The target is an ArsR family transcriptional regulator from Comamonas.

Target sequence: MAEQTIEAAAHKILYILVVEQSLRTQESMSAKALAADLQRHGLSDGDQRAGLDLAVRKGWLQMGADGAVQLTDAGFDLNFNQ

Starting antibody Fv, with heavy (H:) and light (L:) chains each numbered sequentially: VH: QVQLQESGPGLVKPSETLSLTCTVSGFSLSNSDVHWVRQAPGKGLEWLGVISSRGRTKYNTPFTSRLTISVDTSKNQFSLKLSSVTAADTAVYYCARQKYAHLDHWGQGTLVTVSS VL: EIVLTQSPDFQSVTPKEKVTITCRASQSVSDILHWYQQKPDQSPKLLIKHADELESGIPSRFSGSGSGTDFTLTINSLEAEDAATYYCQQTYSTPWTFGQGTKLEIK

Predicted structure:
Amino acid sequence: MAEQTIEAAAHKILYILVVEQSLRTQESMSAKALAADLQRHGLSDGDQRAGLDLAVRKGWLQMGADGAVQLTDAGFDLNFNQ
Amino acid sequence: QVQLQESGPGLVKPSETLSLTCTVSGFSLSNSDVHWVRQAPGKGLEWLGVISSRGRTKYNTPFTSRLTISVDTSKNQFSLKLSSVTAADTAVYYCARQKYAHLDHWGQGTLVTVSS
Amino acid sequence: EIVLTQSPDFQSVTPKEKVTITCRASQSVSDILHWYQQKPDQSPKLLIKHADELESGIPSRFSGSGSGTDFTLTINSLEAEDAATYYCQQTYSTPWTFGQGTKLEIK
């Protein structure tokens, strides 16, 4: 899988959480609601999984025990500190 | 040079509150989460919880009713309070800095003994 | 909660031999698993991050591999200073969890 495609998916996920959903650091969105938003933006299930995994690896997101996706300080600041 | 240093009383009586401070230096607090991890003598590592520089916390499930983690960014200090302690809470307590999704710097640890 | 099970719990090894320690997760953690070394009376020290990335300053005899549920820490040509307890940790999902530890001793 091309790394640029996976990075783009991760950044799209963060954009949706921070800009569209107005999540703040340590706030969460359900995995189901996020998947629905990502499908509306044209991301395949595979790109969603790969993007989520990269964002967790980078410390931008954190998975909860229930599968909810939580925004970290680093993830929140990625789109605003550039 | 990133540094974290735990401090607090080494002896706490049962049923009382354990209170520790982690003083940090050498990195910006604004984008750095700090974790607390403990280790009972001769046992493994146990994650207690995390706090962001903005004061948001998440605690390990067994500790949600007893654990409070807080931050004072003006003093570069993180605090841990664990209420209603028993002998099972005797451990070395560490604070550690998160980088990406891992803990890259740890304090030296401080032993807290719960005994009457 | 994701349980990490290490093997073996304890191993006594001869210097210069190859040592392999495994960590098995109860469910997938992708590659978001790390290895720490803890020597007696010291705090843990990060060795390997993200399954296979060597931390700066760690000798190249240490390596990691794996993804999903099965992970391996390898020490190629063990040195005496490698006598320690080794822990894996997953940070994919909260609560963050550690394996129970693997103690290495030198014969």

Nothing here rests on measurement: every structure and every effect on binding is a prediction.

The first candidate, H:Tyr100Phe, is predicted to engage the target far less well than the starting design, which remains the template. H:Tyr100, in CDR-H3, rests against target Lys58, whereas the variant cannot be placed on the target reliably. The swap removes only a hydroxyl, suggesting that a wholly nonpolar ring is a poor neighbour for this lysine.

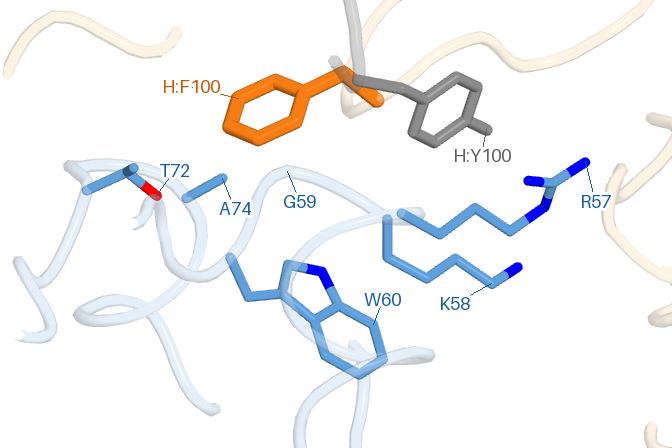
H:Tyr100Phe near target Arg57, Lys58 and Gly59, with the old side chain gray, the new one orange and target residues blue. Here and below, any dashes link polar atoms that lie close in one sampled model; the discussion ignores those that don't recur across predictions.

Under H:Arg54Asn, the modelled interface becomes much weaker. In CDR-H2, H:Arg54 lies against target Asp73 and forms salt bridges with it and Asp77. The variant has no dependable binding mode, plausibly because a short, neutral amide cannot replace those charge pairs.

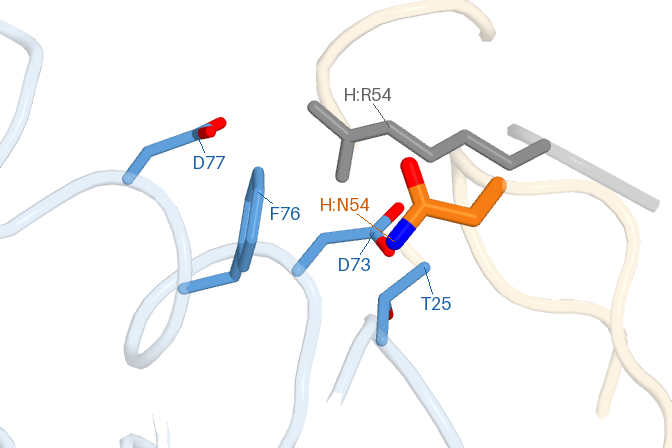
H:Arg54Asn overlaid on the template's pose, near target Asp73, Phe76 and Asp77.

H:Asp33Arg + H:Ser52Arg + L:Thr94Ser is expected to reduce affinity greatly. In the template, H:Asp33 sits near the like charge of target Asp73, which H:Ser52 grazes. L:Thr94, in CDR-L3, leans on target Gln62 and makes backbone hydrogen bonds with Met63 and Ala65. Although arginines might seem suited to an acidic neighbour, no reliable complex emerges, and the loss cannot be assigned to one swap.

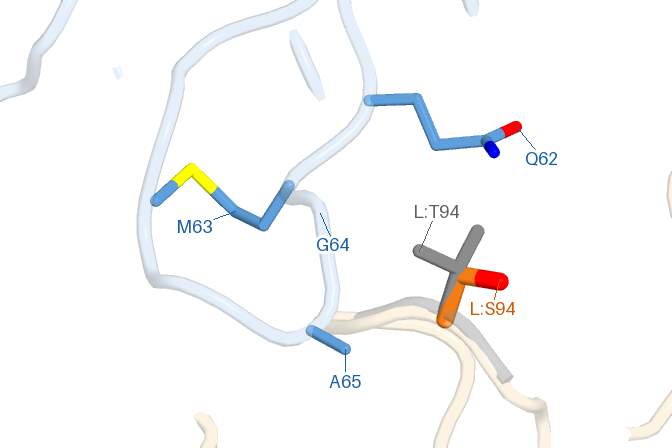
L:Thr94Ser beside target Gln62, Met63, Gly64 and Ala65.

With H:Ser52Asn + H:Ala101Glu + L:Ile32Trp, the predicted hold on the target is far looser. H:Ser52 originally skims target Asp73, H:Ala101 lies against target Arg57, and L:Ile32, in CDR-L1, covers target Val56 and Arg57. All three replacements are larger, so crowding is possible, but the candidate's placement is too uncertain to show it.

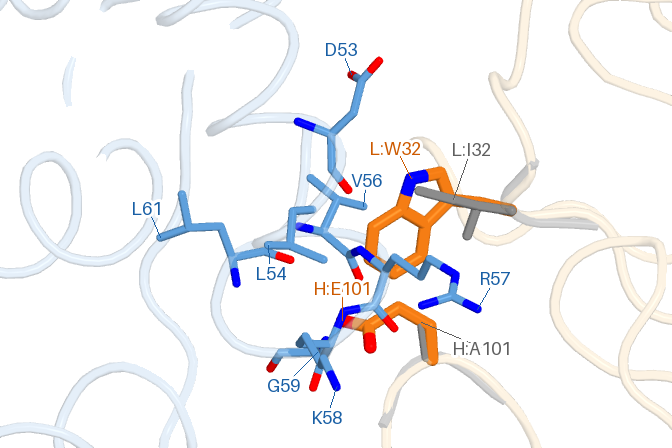
L:Ile32Trp + H:Ala101Glu overlaid on the template's pose, around target Val56, Arg57 and Lys58.

For H:Lys58Ser + L:Ile32Val + L:Glu53Gln, computed target engagement is greatly improved, and this candidate becomes the template. In CDR-H2, H:Lys58 brushes target Gln70, while its serine replacement has no persistent contact. L:Val32 preserves the packing on target Val56 and Arg57 with less bulk. In CDR-L2, L:Gln53 just reaches target Arg57, whereas the glutamate has no stable partner.

Nearby, L:Ser30 now meets target Asp53, and L:Tyr92 gains a hydrogen bond to that aspartate and packing on target Val56, although L:Trp96 loses its packing on target Gln62. The light chain may sit more snugly against the helix, but no single swap can be credited.

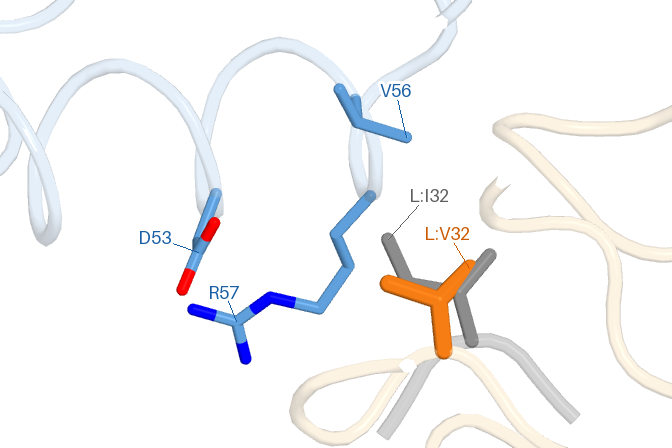
L:Ile32Val beside target Asp53, Val56 and Arg57.

Under H:Arg56Tyr, the interface is predicted to become weaker, so the template is unchanged. This CDR-H2 arginine contacts target Gln26, and the tyrosine covers both Thr25 and Gln26. Elsewhere, however, the backbone hydrogen bond from L:Thr91 to target Gln62 disappears, which may outweigh the broader packing in this template.

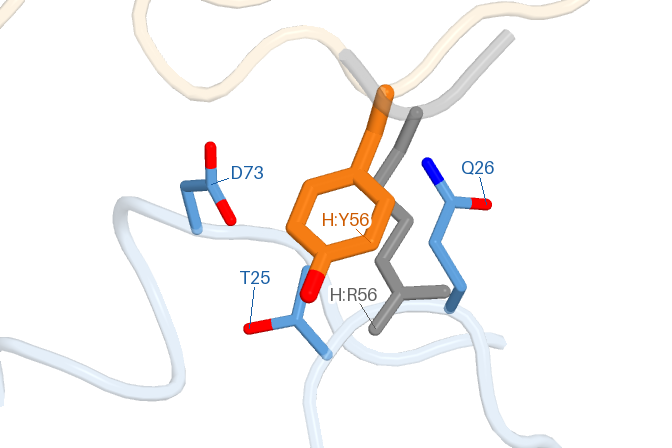
H:Arg56Tyr beside target Thr25, Gln26 and Asp73.

H:Tyr100Asp is computed to be an affinity-enhancing swap and is carried forward. Both side chains lie against target Lys58, and no contact is gained or lost. A carboxylate may complement the lysine's positive charge, although no salt bridge is seen.

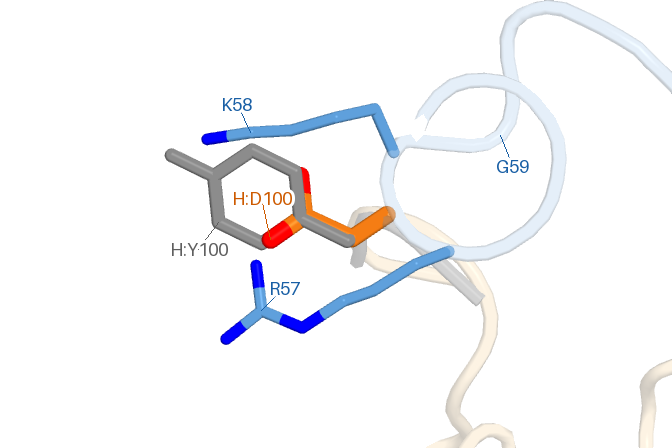
H:Tyr100Asp beside target Arg57, Lys58 and Gly59.

With H:Ser52Lys + L:Val32Tyr + L:Tyr92Ile, the modelled hold is much looser. In the template, H:Ser52 now hydrogen-bonds to target Asp73, and L:Val32 fits against target Val56 and Arg57. L:Tyr92 hydrogen-bonds to target Arg49 and Asp53, lies across Val56 and Met63, and uses its backbone to bond with Gln62 and Met63. The candidate yields no trustworthy complex. Losing so well connected a tyrosine could be costly, but so could either enlargement.

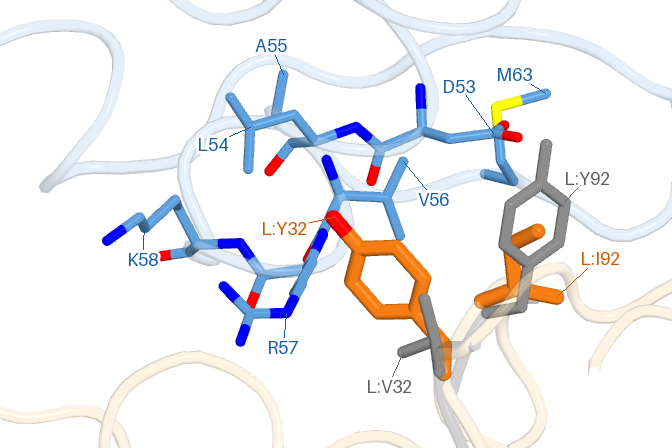
L:Tyr92Ile + L:Val32Tyr overlaid on the template's pose, near target Asp53, Val56, Arg57 and Met63.

H:Arg54Tyr sharply reduces predicted target engagement. The tyrosine touches target Asp73 and Asp77, hydrogen-bonding to the former through its backbone and also to the latter. The arginine's salt bridges are gone, however, as is the backbone bond between L:Thr94 and target Ala65. Neutral contacts appear to be a poor substitute for positive charge at this acidic patch.

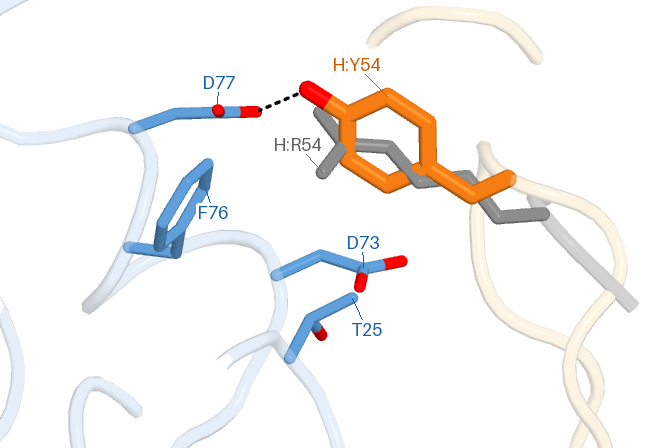
H:Arg54Tyr beside target Asp73, Phe76 and Asp77.

Under L:Gln53Leu, the computed interface becomes weaker. Glutamine and leucine each make only glancing contact with target Arg57, so the contacts do not explain the decline.

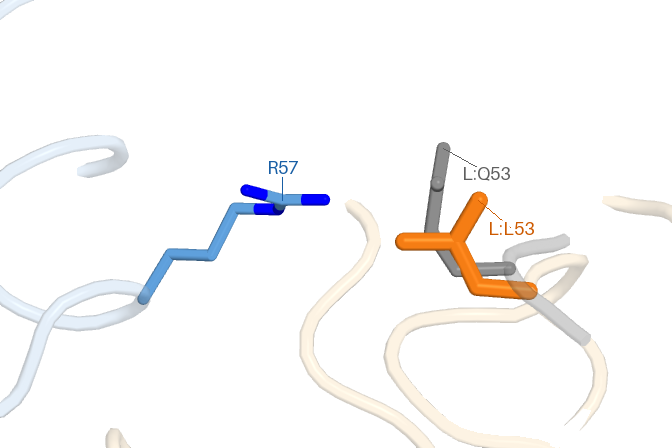
L:Gln53Leu beside target Arg57.

H:Asp100Asn is predicted to be strongly affinity-reducing. The aspartate rests on target Lys58, while the asparagine variant finds no convincing placement. Because the two are nearly the same shape, the lost charge is a likely cause. Charge cannot be the whole story, since neutral tyrosine also supports a complex, perhaps through its longer reach and hydroxyl.

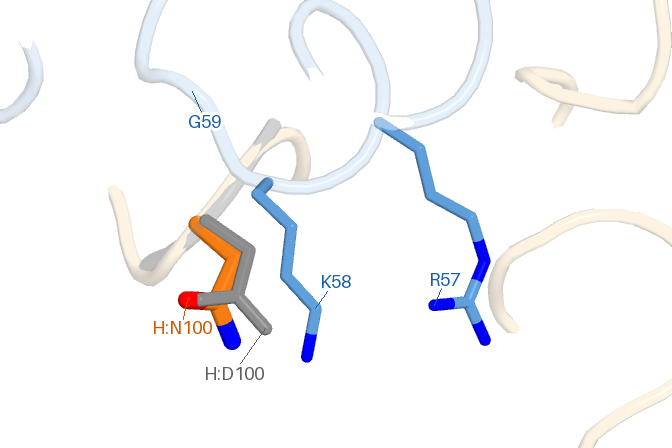
H:Asp100Asn overlaid on the template's pose, near target Arg57, Lys58 and Gly59.

With L:Asp31Tyr, the expected hold is far looser. This CDR-L1 aspartate forms a salt bridge with target Arg57, which the tyrosine scarcely reaches. L:Tyr92 also loses its hydrogen bond to target Asp53. The ring seems to offer little in exchange for the charge pair.

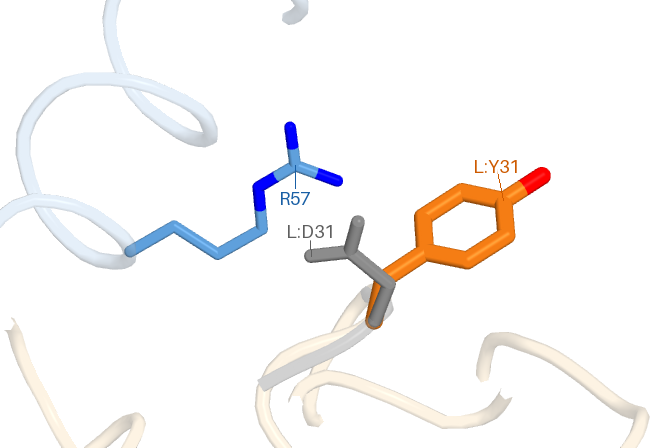
L:Asp31Tyr beside target Arg57.

For H:Ala101Leu, modelled target engagement is greatly reduced. Leucine still contacts target Arg57 but lacks alanine's backbone-to-backbone hydrogen bond with it. Also lost are the packing of H:Asp100 on target Lys58, that of L:Val32 on target Val56, and a hydrogen bond from L:Ser30 to target Asp53.

New contacts do not compensate: H:Arg56 forms a salt bridge with target Asp73, the H:Thr57 backbone bonds to target Gln26, and L:Ser93 bonds to the backbone of target Met63. The pattern suggests that the larger side chain shifts the binder away from the helix.

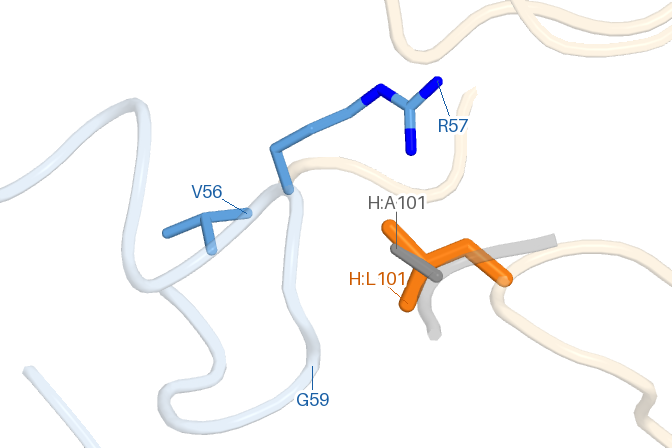
H:Ala101Leu beside target Val56, Arg57 and Gly59.

Under H:Arg56Tyr, now made on the template carrying H:Asp100, the predicted interface becomes stronger, and the swap is kept. Tyrosine again extends the packing from target Gln26 to Thr25. This time no bond from L:Thr91 is lost, and H:Arg54 gains contact with target Phe76. The two templates differ only at H:100, so the value of this ring appears to depend on a residue in another loop.

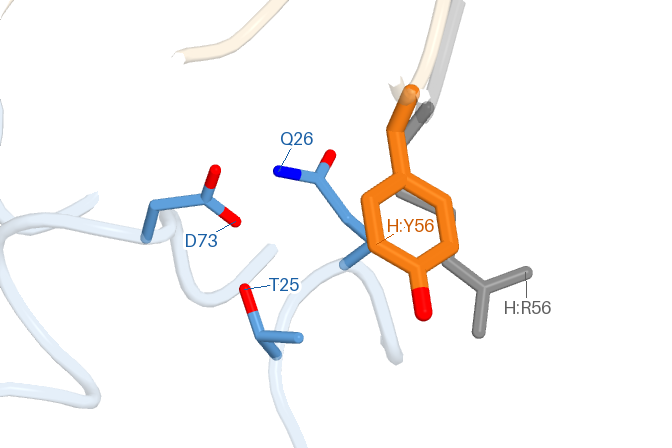
H:Arg56Tyr beside target Thr25, Gln26 and Asp73.

H:Ala101Glu is expected to lower affinity severely. Alanine nestles against target Arg57 and pairs with its backbone, whereas the glutamate variant has no well-defined position on the target. Together with the leucine result, this suggests that space matters more here than a complementary charge.

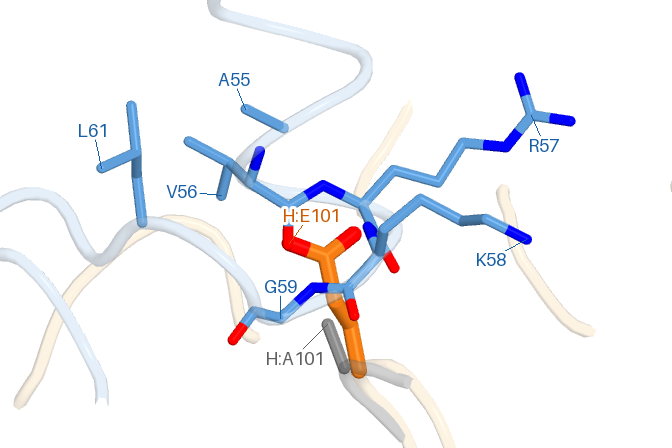
H:Ala101Glu overlaid on the template's pose, near target Val56, Arg57, Lys58 and Gly59.

With H:Arg54Pro, the computed hold is much looser. The arginine lies against target Asp73 and Phe76, forms a salt bridge with Asp77, and bonds to Asp73 through its backbone. The variant cannot be positioned with confidence. Proline lacks both the charge and a backbone NH, and it may also distort the loop.

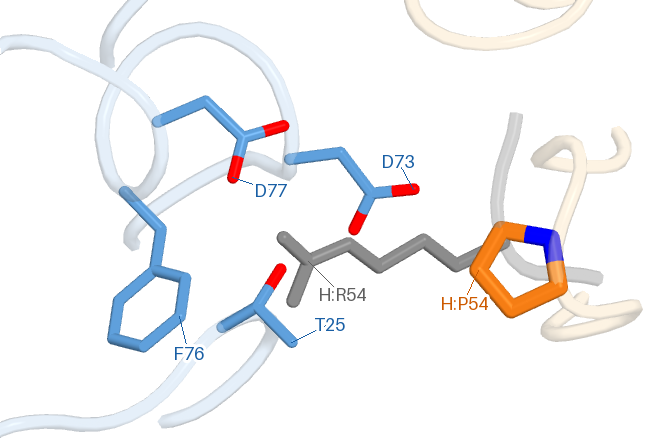
H:Arg54Pro overlaid on the template's pose, near target Asp73, Phe76 and Asp77.

The best design overall carries H:Arg56Tyr + H:Lys58Ser + H:Tyr100Asp + L:Ile32Val + L:Glu53Gln. It is predicted to bind far better than the starting design, and its interface is modelled with confidence.

Final sequence: VH: QVQLQESGPGLVKPSETLSLTCTVSGFSLSNSDVHWVRQAPGKGLEWLGVISSRGYTSYNTPFTSRLTISVDTSKNQFSLKLSSVTAADTAVYYCARQKDAHLDHWGQGTLVTVSS VL: EIVLTQSPDFQSVTPKEKVTITCRASQSVSDVLHWYQQKPDQSPKLLIKHADQLESGIPSRFSGSGSGTDFTLTINSLEAEDAATYYCQQTYSTPWTFGQGTKLEIK

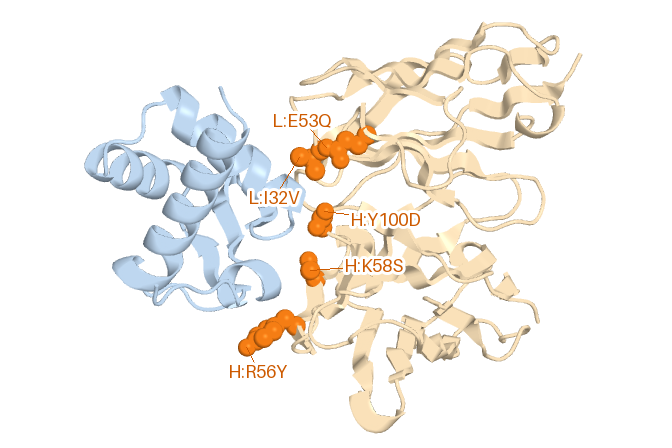
The whole final complex, with the target pale blue, the binder pale orange and side chains that differ from the start as orange spheres.

The predictions favor a binder that matches two oppositely charged helical patches. Target Asp73 and Asp77 are best served by arginine at H:54, supported by hydrogen bonds from H:Ser52 and H:Ser53. Target Arg57 and Lys58 favor aspartates at L:31 and H:100, with a small alanine at H:101 allowing the backbones to meet. Along target Gln62 to Ala65, CDR-L3 supplies backbone hydrogen bonds and packing, notably through L:Tyr92 and L:Thr94, though neither is varied alone. Valine at L:32 and serine at H:58 are supported only as part of a group with glutamine at L:53. Tyrosine at H:56 suits target Thr25 and Gln26 once H:Asp100 is present.

The predictions argue against removing the charges at H:54, H:100 or L:31, enlarging H:101, or placing leucine at L:53. Larger residues at H:52 and L:32 also warrant caution, although they appear only in combined swaps.